The starting design is an antibody Fv that sits across helices, strands and a connecting loop of a bacterial thiamine-binding protein domain-containing protein. All structures and binding effects here are computed, and none is measured.

Target: MSVLLEFSMFPTDRGESVSGYVARLVEIVHASGLPYKLGAMGTTLEGQAPEVFEVVQKCLADLQRDTRRVTAFIKLDWRAGRTAGLTGKVASVTKRISHPVET

Starting design: VH: QVQLVQSGAEVKKPGSSVKVSCKASGGSISKLFISWVRQAPGQGLEWMGWINSKYDFTNYAQKFQGRVIITADESSNTAYMELNSLKSEDTAVYYCAKEREGDPFGEGPSGVLPLDIWGQGTMVTVSS VL: DIVLTQTPLSLPVSLGDQASISCRSSQSPPSELAPNYVHWYLQKPGQSPKLLIYKTSNRASGVPDRFSGSGSGTDFTLKISRVEAEDLGVYFCSQVYGRPIRTFGAGTKLELK

Folding the sequences together gives this model.
Amino acid sequence: MSVLLEFSMFPTDRGESVSGYVARLVEIVHASGLPYKLGAMGTTLEGQAPEVFEVVQKCLADLQRDTRRVTAFIKLDWRAGRTAGLTGKVASVTKRISHPVET
Amino acid sequence: QVQLVQSGAEVKKPGSSVKVSCKASGGSISKLFISWVRQAPGQGLEWMGWINSKYDFTNYAQKFQGRVIITADESSNTAYMELNSLKSEDTAVYYCAKEREGDPFGEGPSGVLPLDIWGQGTMVTVSS
Amino acid sequence: DIVLTQTPLSLPVSLGDQASISCRSSQSPPSELAPNYVHWYLQKPGQSPKLLIYKTSNRASGVPDRFSGSGSGTDFTLKISRVEAEDLGVYFCSQVYGRPIRTFGAGTKLELK
Repeated sequence: MSVLLEFSMFPTDRGESVSGYVARLVEIVHASGLPYKLGAMGTTLEGQAPEVFEVVQKCLADLQRDTRRVTAFIKLDWRAGRTAGLTGKVASVTKRISHPVET
Repeated sequence: QVQLVQSGAEVKKPGSSVKVSCKASGGSISKLFISWVRQAPGQGLEWMGWINSKYDFTNYAQKFQGRVIITADESSNTAYMELNSLKSEDTAVYYCAKEREGDPFGEGPSGVLPLDIWGQGTMVTVSS
Repeated sequence: DIVLTQTPLSLPVSLGDQASISCRSSQSPPSELAPNYVHWYLQKPGQSPKLLIYKTSNRASGVPDRFSGSGSGTDFTLKISRVEAEDLGVYFCSQVYGRPIRTFGAGTKLELK
């Protein structure tokens, strides 16, 4: 059962534009092969939970190569299929991730 | 521009393994999405799995999960498909193919890109 | 799983005929973000498949304008306005969905009467 994961991730140890770092993350998202959409507030992925979190983990690892602190906002939405008497609800979860990159 | 050249035909016994190579030229293998597709004699096309080695993404068709290993070696610019525990029904031509490049910033590739460059195929025959 | 059903499986033609090949999927891909696309490949005897049409209606580089693709939902069509000898071979439709799972139709053999 697929989930939608929306995330934004950026270094917090820079005082200037983060657009170059965000572009690197978009390349990783693209390389995953998962369906995605780029938005003003973040990137949305669609896939199985392990697959979408693998992408987030690889994005974090990429920024850790050359930054000292990273912040991420993650929102997950899941919807169960319909069954007899079903109103399966997905829970949206917002999770903040902050990981300094050591240099 | 990109070309994919595969290793030669192989004859294998049941229970053994085969490893087919796919060498890229005109581009770096690590920047490509490489799929493996097979075709049994007189039959249609069957997708086996896929790799993007720059970021270590792989995925396998459920039918082959546990028997197939797809890898790539940037230093030799070569992708590999290894199929274990061979059976006679694995007799087929095995193709590598690269996906068409999408623009991550354009009108949104959404992970539904076709295979635009194919290798010449490698015949693998499994017989006792 | 999505099954692609091509019709007809064999299409005998005379040169110059119009040809039409259907590809029907068992369901639309269960994806909220990805468009529903079909790709078409031609495999000539003794050759690897070659991409003809991608994203339902876009011709690949070098593909003549006598080839056209259309469709939506579960129904997709490849048309050849005037068949030439170089067009003979087996046509496959293909669909991609999820973390890319690729499926192919069984093929349609375009052959001379």

H: and L: mark the binder's heavy and light chains, and unprefixed residues are the target's. Numbering runs sequentially along each chain.

In CDR-H2, H:Trp50 covers Ser32 and Gly33, H:Tyr55 meets Ile28 and Ala31, and H:Phe57 spans two helices. CDR-H3 lies against Val26, His30, Tyr36 and Leu38. L:Leu33 nestles against the strands, L:Ser31 hydrogen-bonds to Glu46, and L:Arg99 forms a salt bridge with Glu54. Each round modifies the incumbent, the best design so far.

## Round 1

Problem: Any binding penalty from H:F105Y, H:G111P, L:S31D and L:R99Q together?

Solution: Yes, a large predicted penalty. No reliable pose emerges. Removing the Glu54 salt bridge and placing an acid beside Glu46 are plausible causes, but neither is isolated.

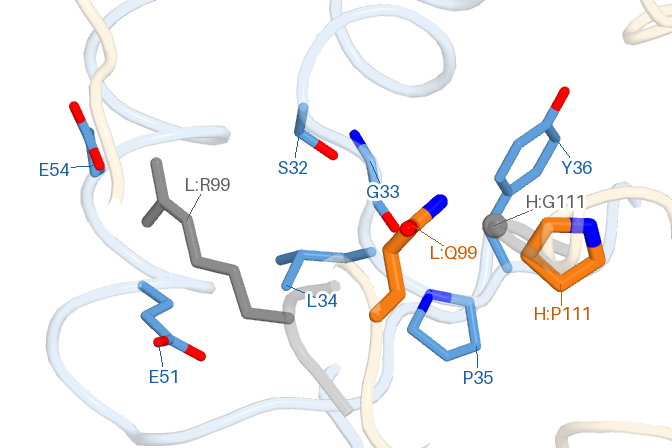
L:R99Q and H:G111P overlaid on the earlier pose near Gly33, Glu51 and Glu54, with old side chains gray, new ones orange and target residues blue. Throughout, dashed lines are the polar contacts of just the one model drawn; the description keeps to bonds found in a majority of the models.

## Round 2

Problem: If built, would the H:P109N variant bind better than the incumbent?

Solution: Most likely, yes, by prediction, and it becomes the incumbent. Both residues rest against Tyr36, so contacts do not explain the gain. Removing proline's rigid ring may let the loop settle.

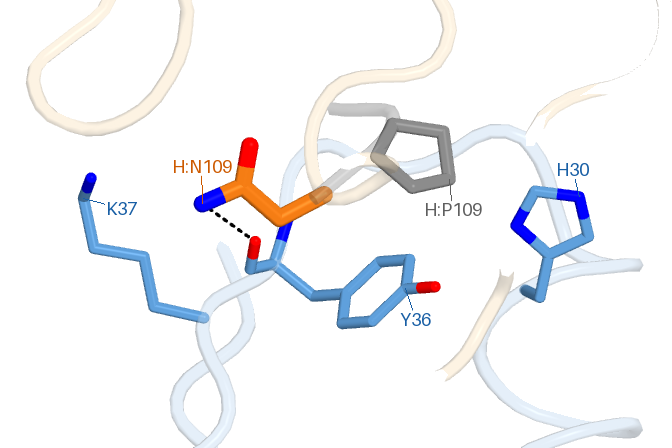
H:P109N near His30, Tyr36 and Lys37.

## Round 3

Problem: Do H:G108P, H:S110H, L:L33I and L:A34I damage binding?

Solution: They do; predicted binding suffers. H:Pro108 reaches Tyr36 and H:His110 reaches Gly33, but L:Ile33 loses Leu4, Lys37, Thr44, Leu45 and the hydrogen bond to Glu46. Isoleucine's branching near the backbone may fit poorly, though other substitutions could contribute.

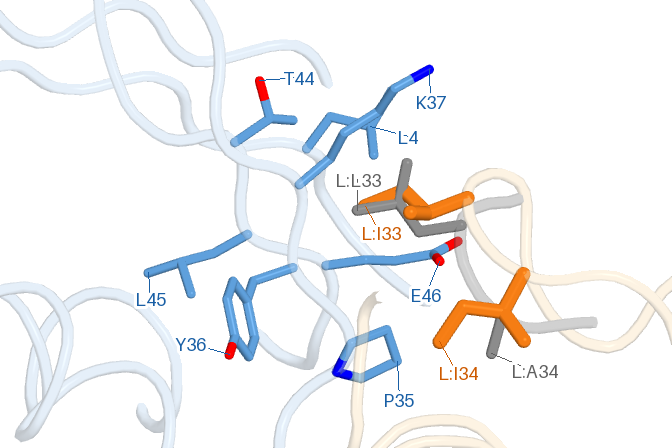
L:L33I and L:A34I near Leu4, Pro35 and Glu46.

## Round 4

Problem: Do H:N109I, H:G111P, L:L33F and L:G98N bring stronger binding?

Solution: No; modelled binding matches the incumbent's. The pose shifts, and L:Phe33 keeps only Lys37 from leucine's site. New backbone hydrogen bonds from CDR-H3 to Tyr36 and Leu38 may compensate. Ties are not carried forward.

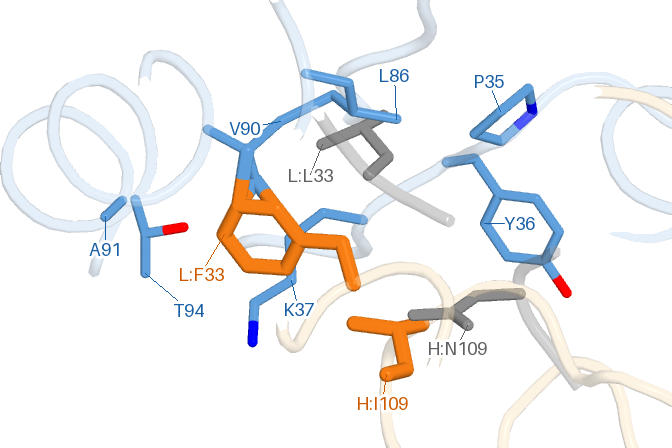
L:L33F and H:N109I near Pro35, Tyr36 and Lys37.

## Round 5

Problem: Would H:Y55V help or hurt the interaction?

Solution: Hurt, according to the prediction. Valine retains Ile28 and the backbone hydrogen bond to Lys58, but trades packing against Ala31 for Lys58. A broad ring probably covers this helix better.

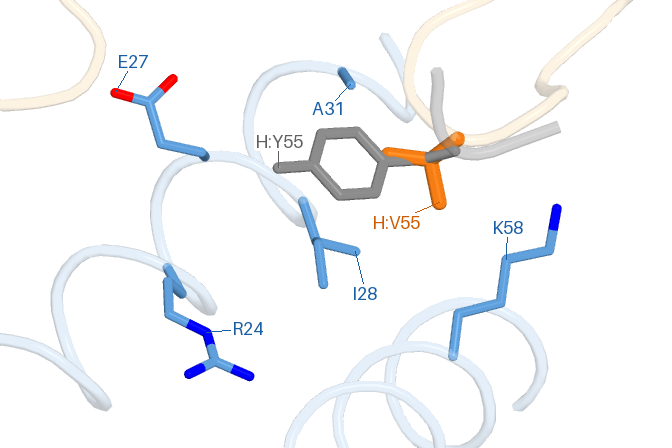
H:Y55V near Ile28, Ala31 and Lys58.

## Round 6

Problem: Which binds more strongly, L:P30L or the incumbent?

Solution: Neither; they are predicted to be equivalent. Proline has no lasting contact and leucine only grazes Leu86, while L:Ala34 loses Pro35. The position seems peripheral.

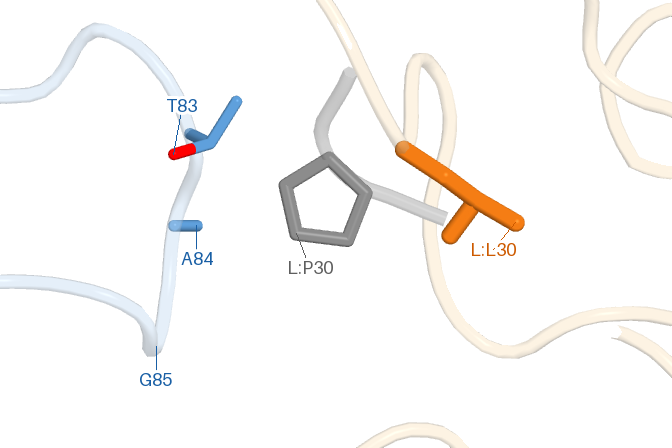
L:P30L near Thr83, Ala84 and Gly85.

## Round 7

Problem: Any binding penalty from H:G108I?

Solution: None is predicted, and no bonus either. Neither residue holds a contact with the target, so the added hydrophobic bulk presumably goes unused.

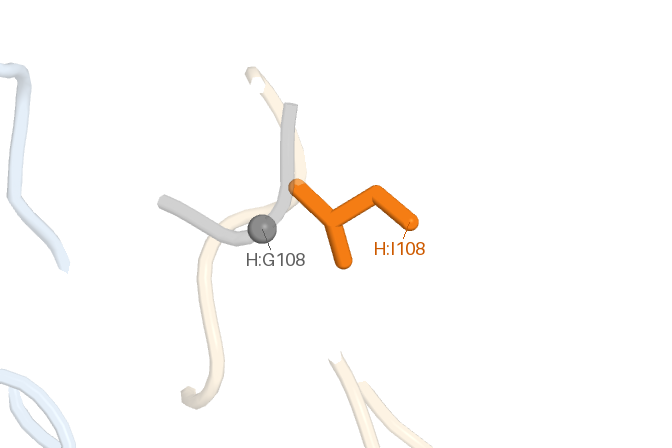
H:G108I, with no target residue close enough to draw.

## Round 8

Problem: If built, would H:N52S beat the incumbent at binding?

Solution: Probably not; they are computed to be even. Packing against Ala31 gives way to a hydrogen bond with its backbone, apparently a fair exchange.

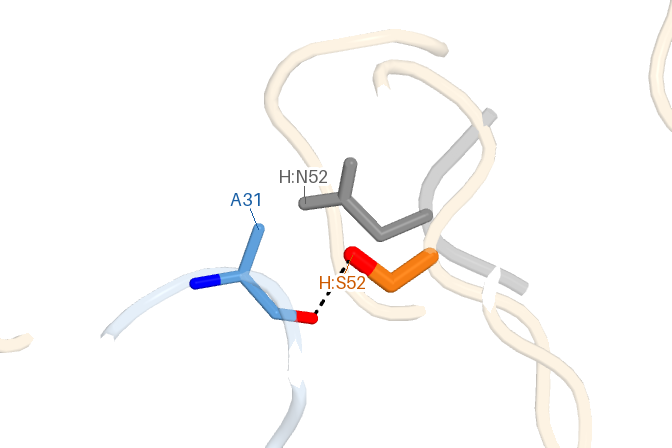
H:N52S beside Ala31.

## Round 9

Problem: Does H:S110M damage binding?

Solution: It doesn't; predicted binding is stable. Serine skims Leu34, Pro35 and Tyr36, and the longer methionine likewise only brushes His30, Pro35 and Tyr36.

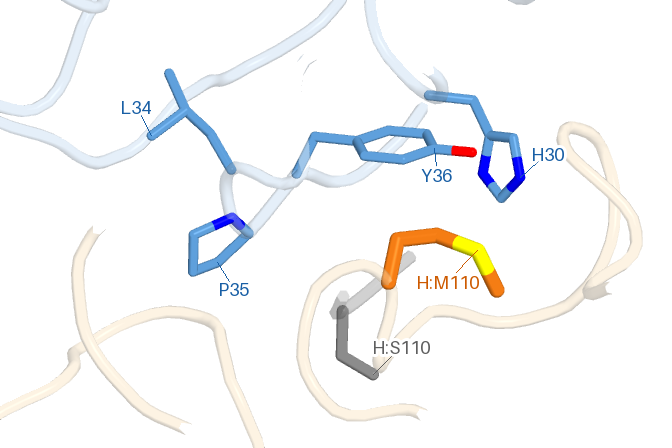
H:S110M near His30, Leu34, Pro35 and Tyr36.

## Round 10

Problem: Do H:N52M, H:P104F, H:G108L and L:P100H strengthen binding?

Solution: No; expected binding matches the incumbent's. H:Phe104 gains Glu27 but loses the backbone hydrogen bond to Tyr36, and H:Phe105 leaves Ala23 and Val26. A new salt bridge from L:Arg99 to Glu51 may help offset these losses.

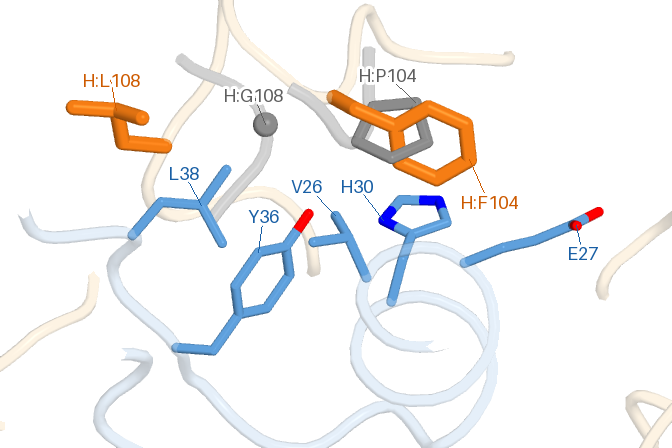
H:P104F and H:G108L near Glu27, His30 and Tyr36.

## Round 11

Problem: Would L:L33M help or hurt?

Solution: Neither, really, in the model. Methionine keeps all of leucine's partners except Leu45, along with the hydrogen bond to Glu46. A flexible hydrophobic chain of similar size seems to suffice.

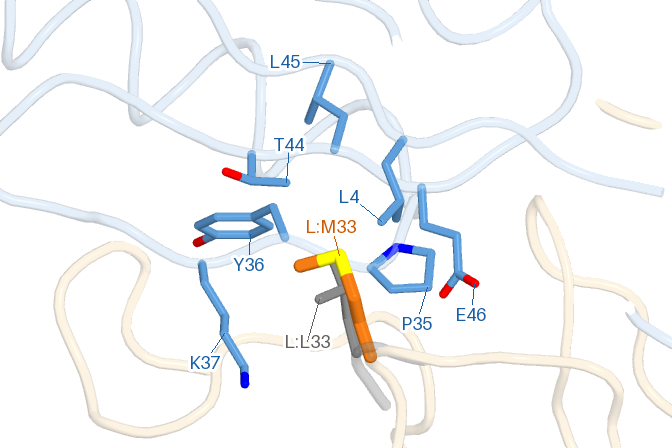
L:L33M near Leu4, Tyr36, Leu45 and Glu46.

## Round 12

Problem: Which binds more strongly, the incumbent or a variant with H:F33L, H:N52R, H:F105T and H:N109H?

Solution: Neither; their predicted binding is similar. H:Leu33 and H:His109 disengage, and H:Thr105 only grazes Leu38. New hydrogen bonds from H:Arg52 and H:Ser110 to the backbones of Ala31 and His30, respectively, may make up for the lost aromatic packing.

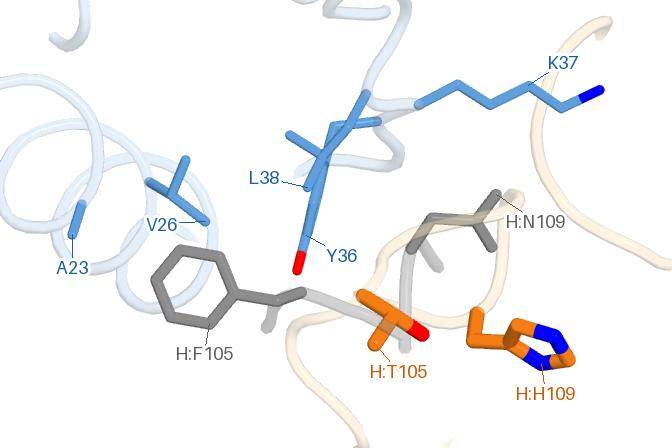
H:F105T and H:N109H near Val26, Tyr36 and Leu38.

## Round 13

Problem: Any binding penalty from H:W50P?

Solution: Yes, a severe one is predicted. Contact with Ser32 and Gly33 disappears, the pose shifts, and other binder residues lose holds on Ala31 and Lys58. Tryptophan's flat ring probably suits the small residues beneath it, and proline may also distort the binder's backbone.

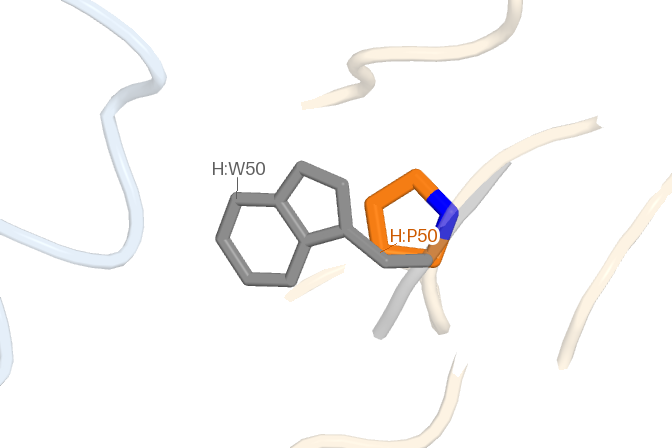
H:W50P with the old binder overlaid on the new pose and no target residue close enough to draw.

## Round 14

Problem: If built, would a variant with H:Y55M, H:D56F, L:P29A and L:S31K beat the incumbent?

Solution: Probably not; it is predicted to fall far short. H:Met55 loses Ala31, H:Phe56 loses the backbone hydrogen bond to Lys58, and L:Lys31 forfeits the hydrogen bond to Glu46 despite its complementary charge. No single substitution can be blamed.

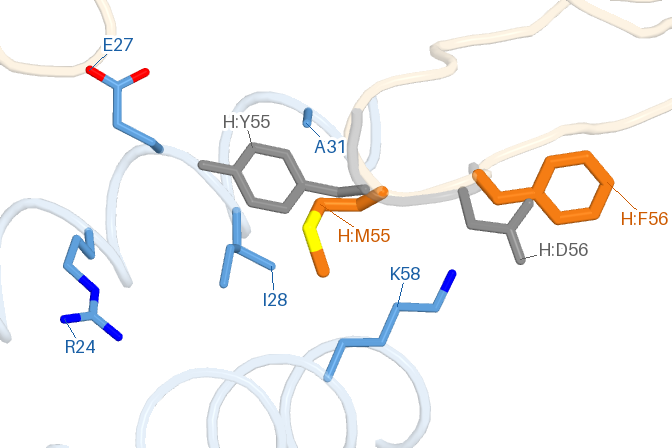
H:Y55M and H:D56F near Ile28, Ala31 and Lys58.

## Round 15

Problem: Does H:F57L damage binding?

Solution: It does; modelled binding suffers greatly. Leucine keeps Ala31, Ser32 and Lys58 but misses Ile28, Glu54 and Val55, and L:Arg99 loses its Glu54 salt bridge. Spanning both helices appears to take the larger ring.

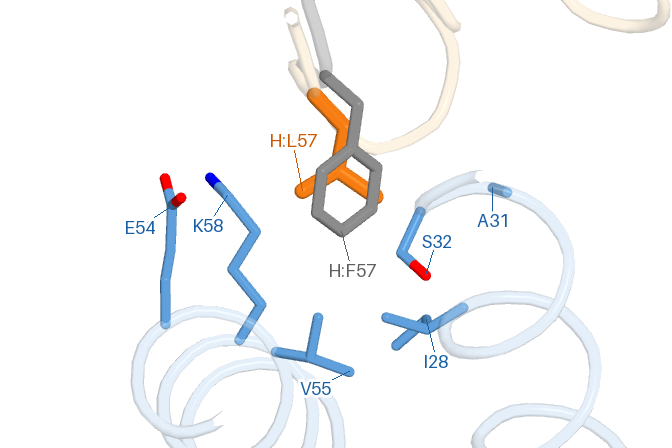
H:F57L near Ile28, Glu54, Val55 and Lys58.

## Round 16

Problem: Does L:L33D bring stronger binding?

Solution: No, predicted binding weakens. The pose shifts, aspartate leaves leucine's site for Ala91, and CDR-L1 loses its hydrogen bonds to Glu46. Burying a negative charge beside that glutamate is probably costly.

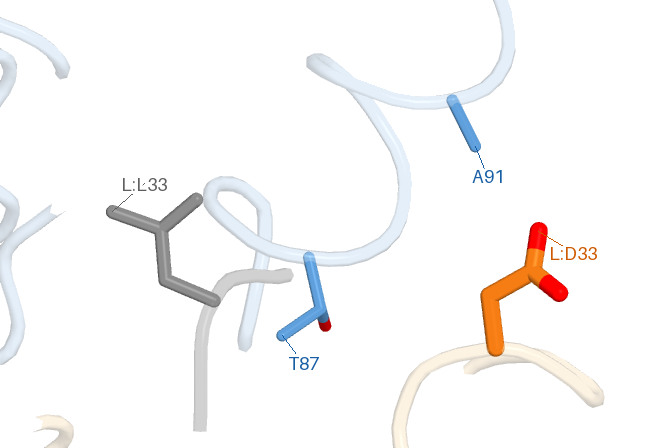
L:L33D near Thr87 and Ala91, with the old binder overlaid on the new pose.

## Round 17

Problem: Would H:G102S, H:E107P, L:A34Q and L:P100M help or hurt?

Solution: Help, by prediction, and the variant becomes the incumbent. The substituted positions' own contacts do not change: L:Gln34 still meets Pro35, and L:Met100 still meets Gly33. Elsewhere, L:Leu33 loses its hydrogen bond to Glu46, while L:Arg99 gains Gly33 and a salt bridge with Glu51. The benefit may therefore be indirect, and no substitution earns sole credit.

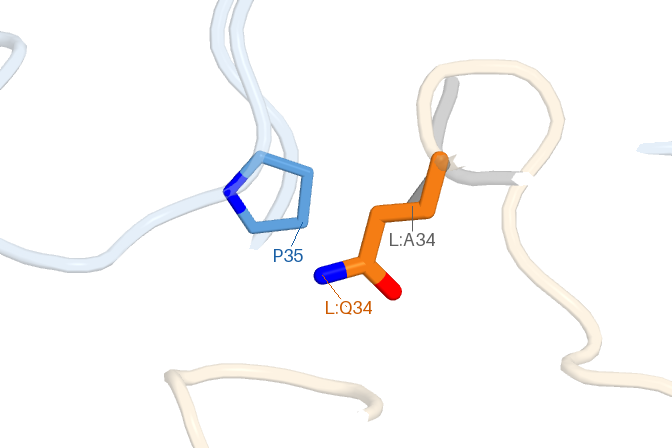
L:A34Q beside Pro35.

## What the target wants

The best design carries H:P109N, H:G102S, H:E107P, L:A34Q and L:P100M. It is predicted to bind far better than the start, with a confidently modelled interface.

Final design: VH: QVQLVQSGAEVKKPGSSVKVSCKASGGSISKLFISWVRQAPGQGLEWMGWINSKYDFTNYAQKFQGRVIITADESSNTAYMELNSLKSEDTAVYYCAKERESDPFGPGNSGVLPLDIWGQGTMVTVSS VL: DIVLTQTPLSLPVSLGDQASISCRSSQSPPSELQPNYVHWYLQKPGQSPKLLIYKTSNRASGVPDRFSGSGSGTDFTLKISRVEAEDLGVYFCSQVYGRMIRTFGAGTKLELK

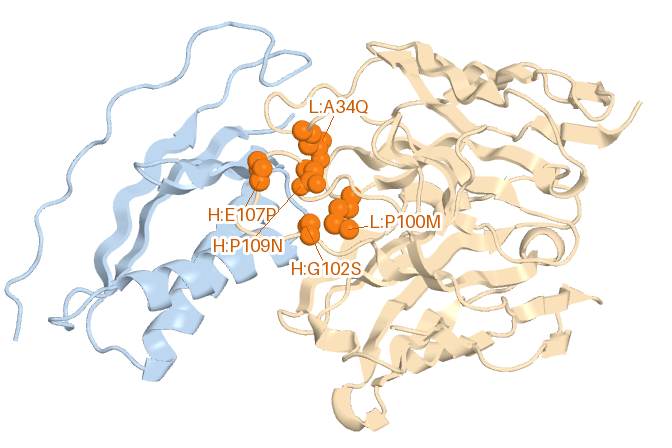
The final complex, with the target pale blue, the binder pale orange and side chains that differ from the start as orange spheres.

The predictions favor aromatic rings in CDR-H2: H:Trp50 over Ser32 and Gly33, H:Tyr55 against Ile28 and Ala31, and H:Phe57 across the helices. Against the strands, they favor L:Leu33 or a similar methionine. Polar support comes from H:Asp56 at Lys58, L:Ser31 at Glu46, and L:Arg99 at Glu51 and Glu54, although these binder positions are tested only in combinations.

The predicted gains come from loop substitutions that keep these anchors, whereas hydrophobic bulk added alone at L:Pro30, H:Gly108 or H:Ser110 brings nothing. Above all, the predictions argue against shrinking the CDR-H2 aromatics or replacing L:Leu33 with an acid.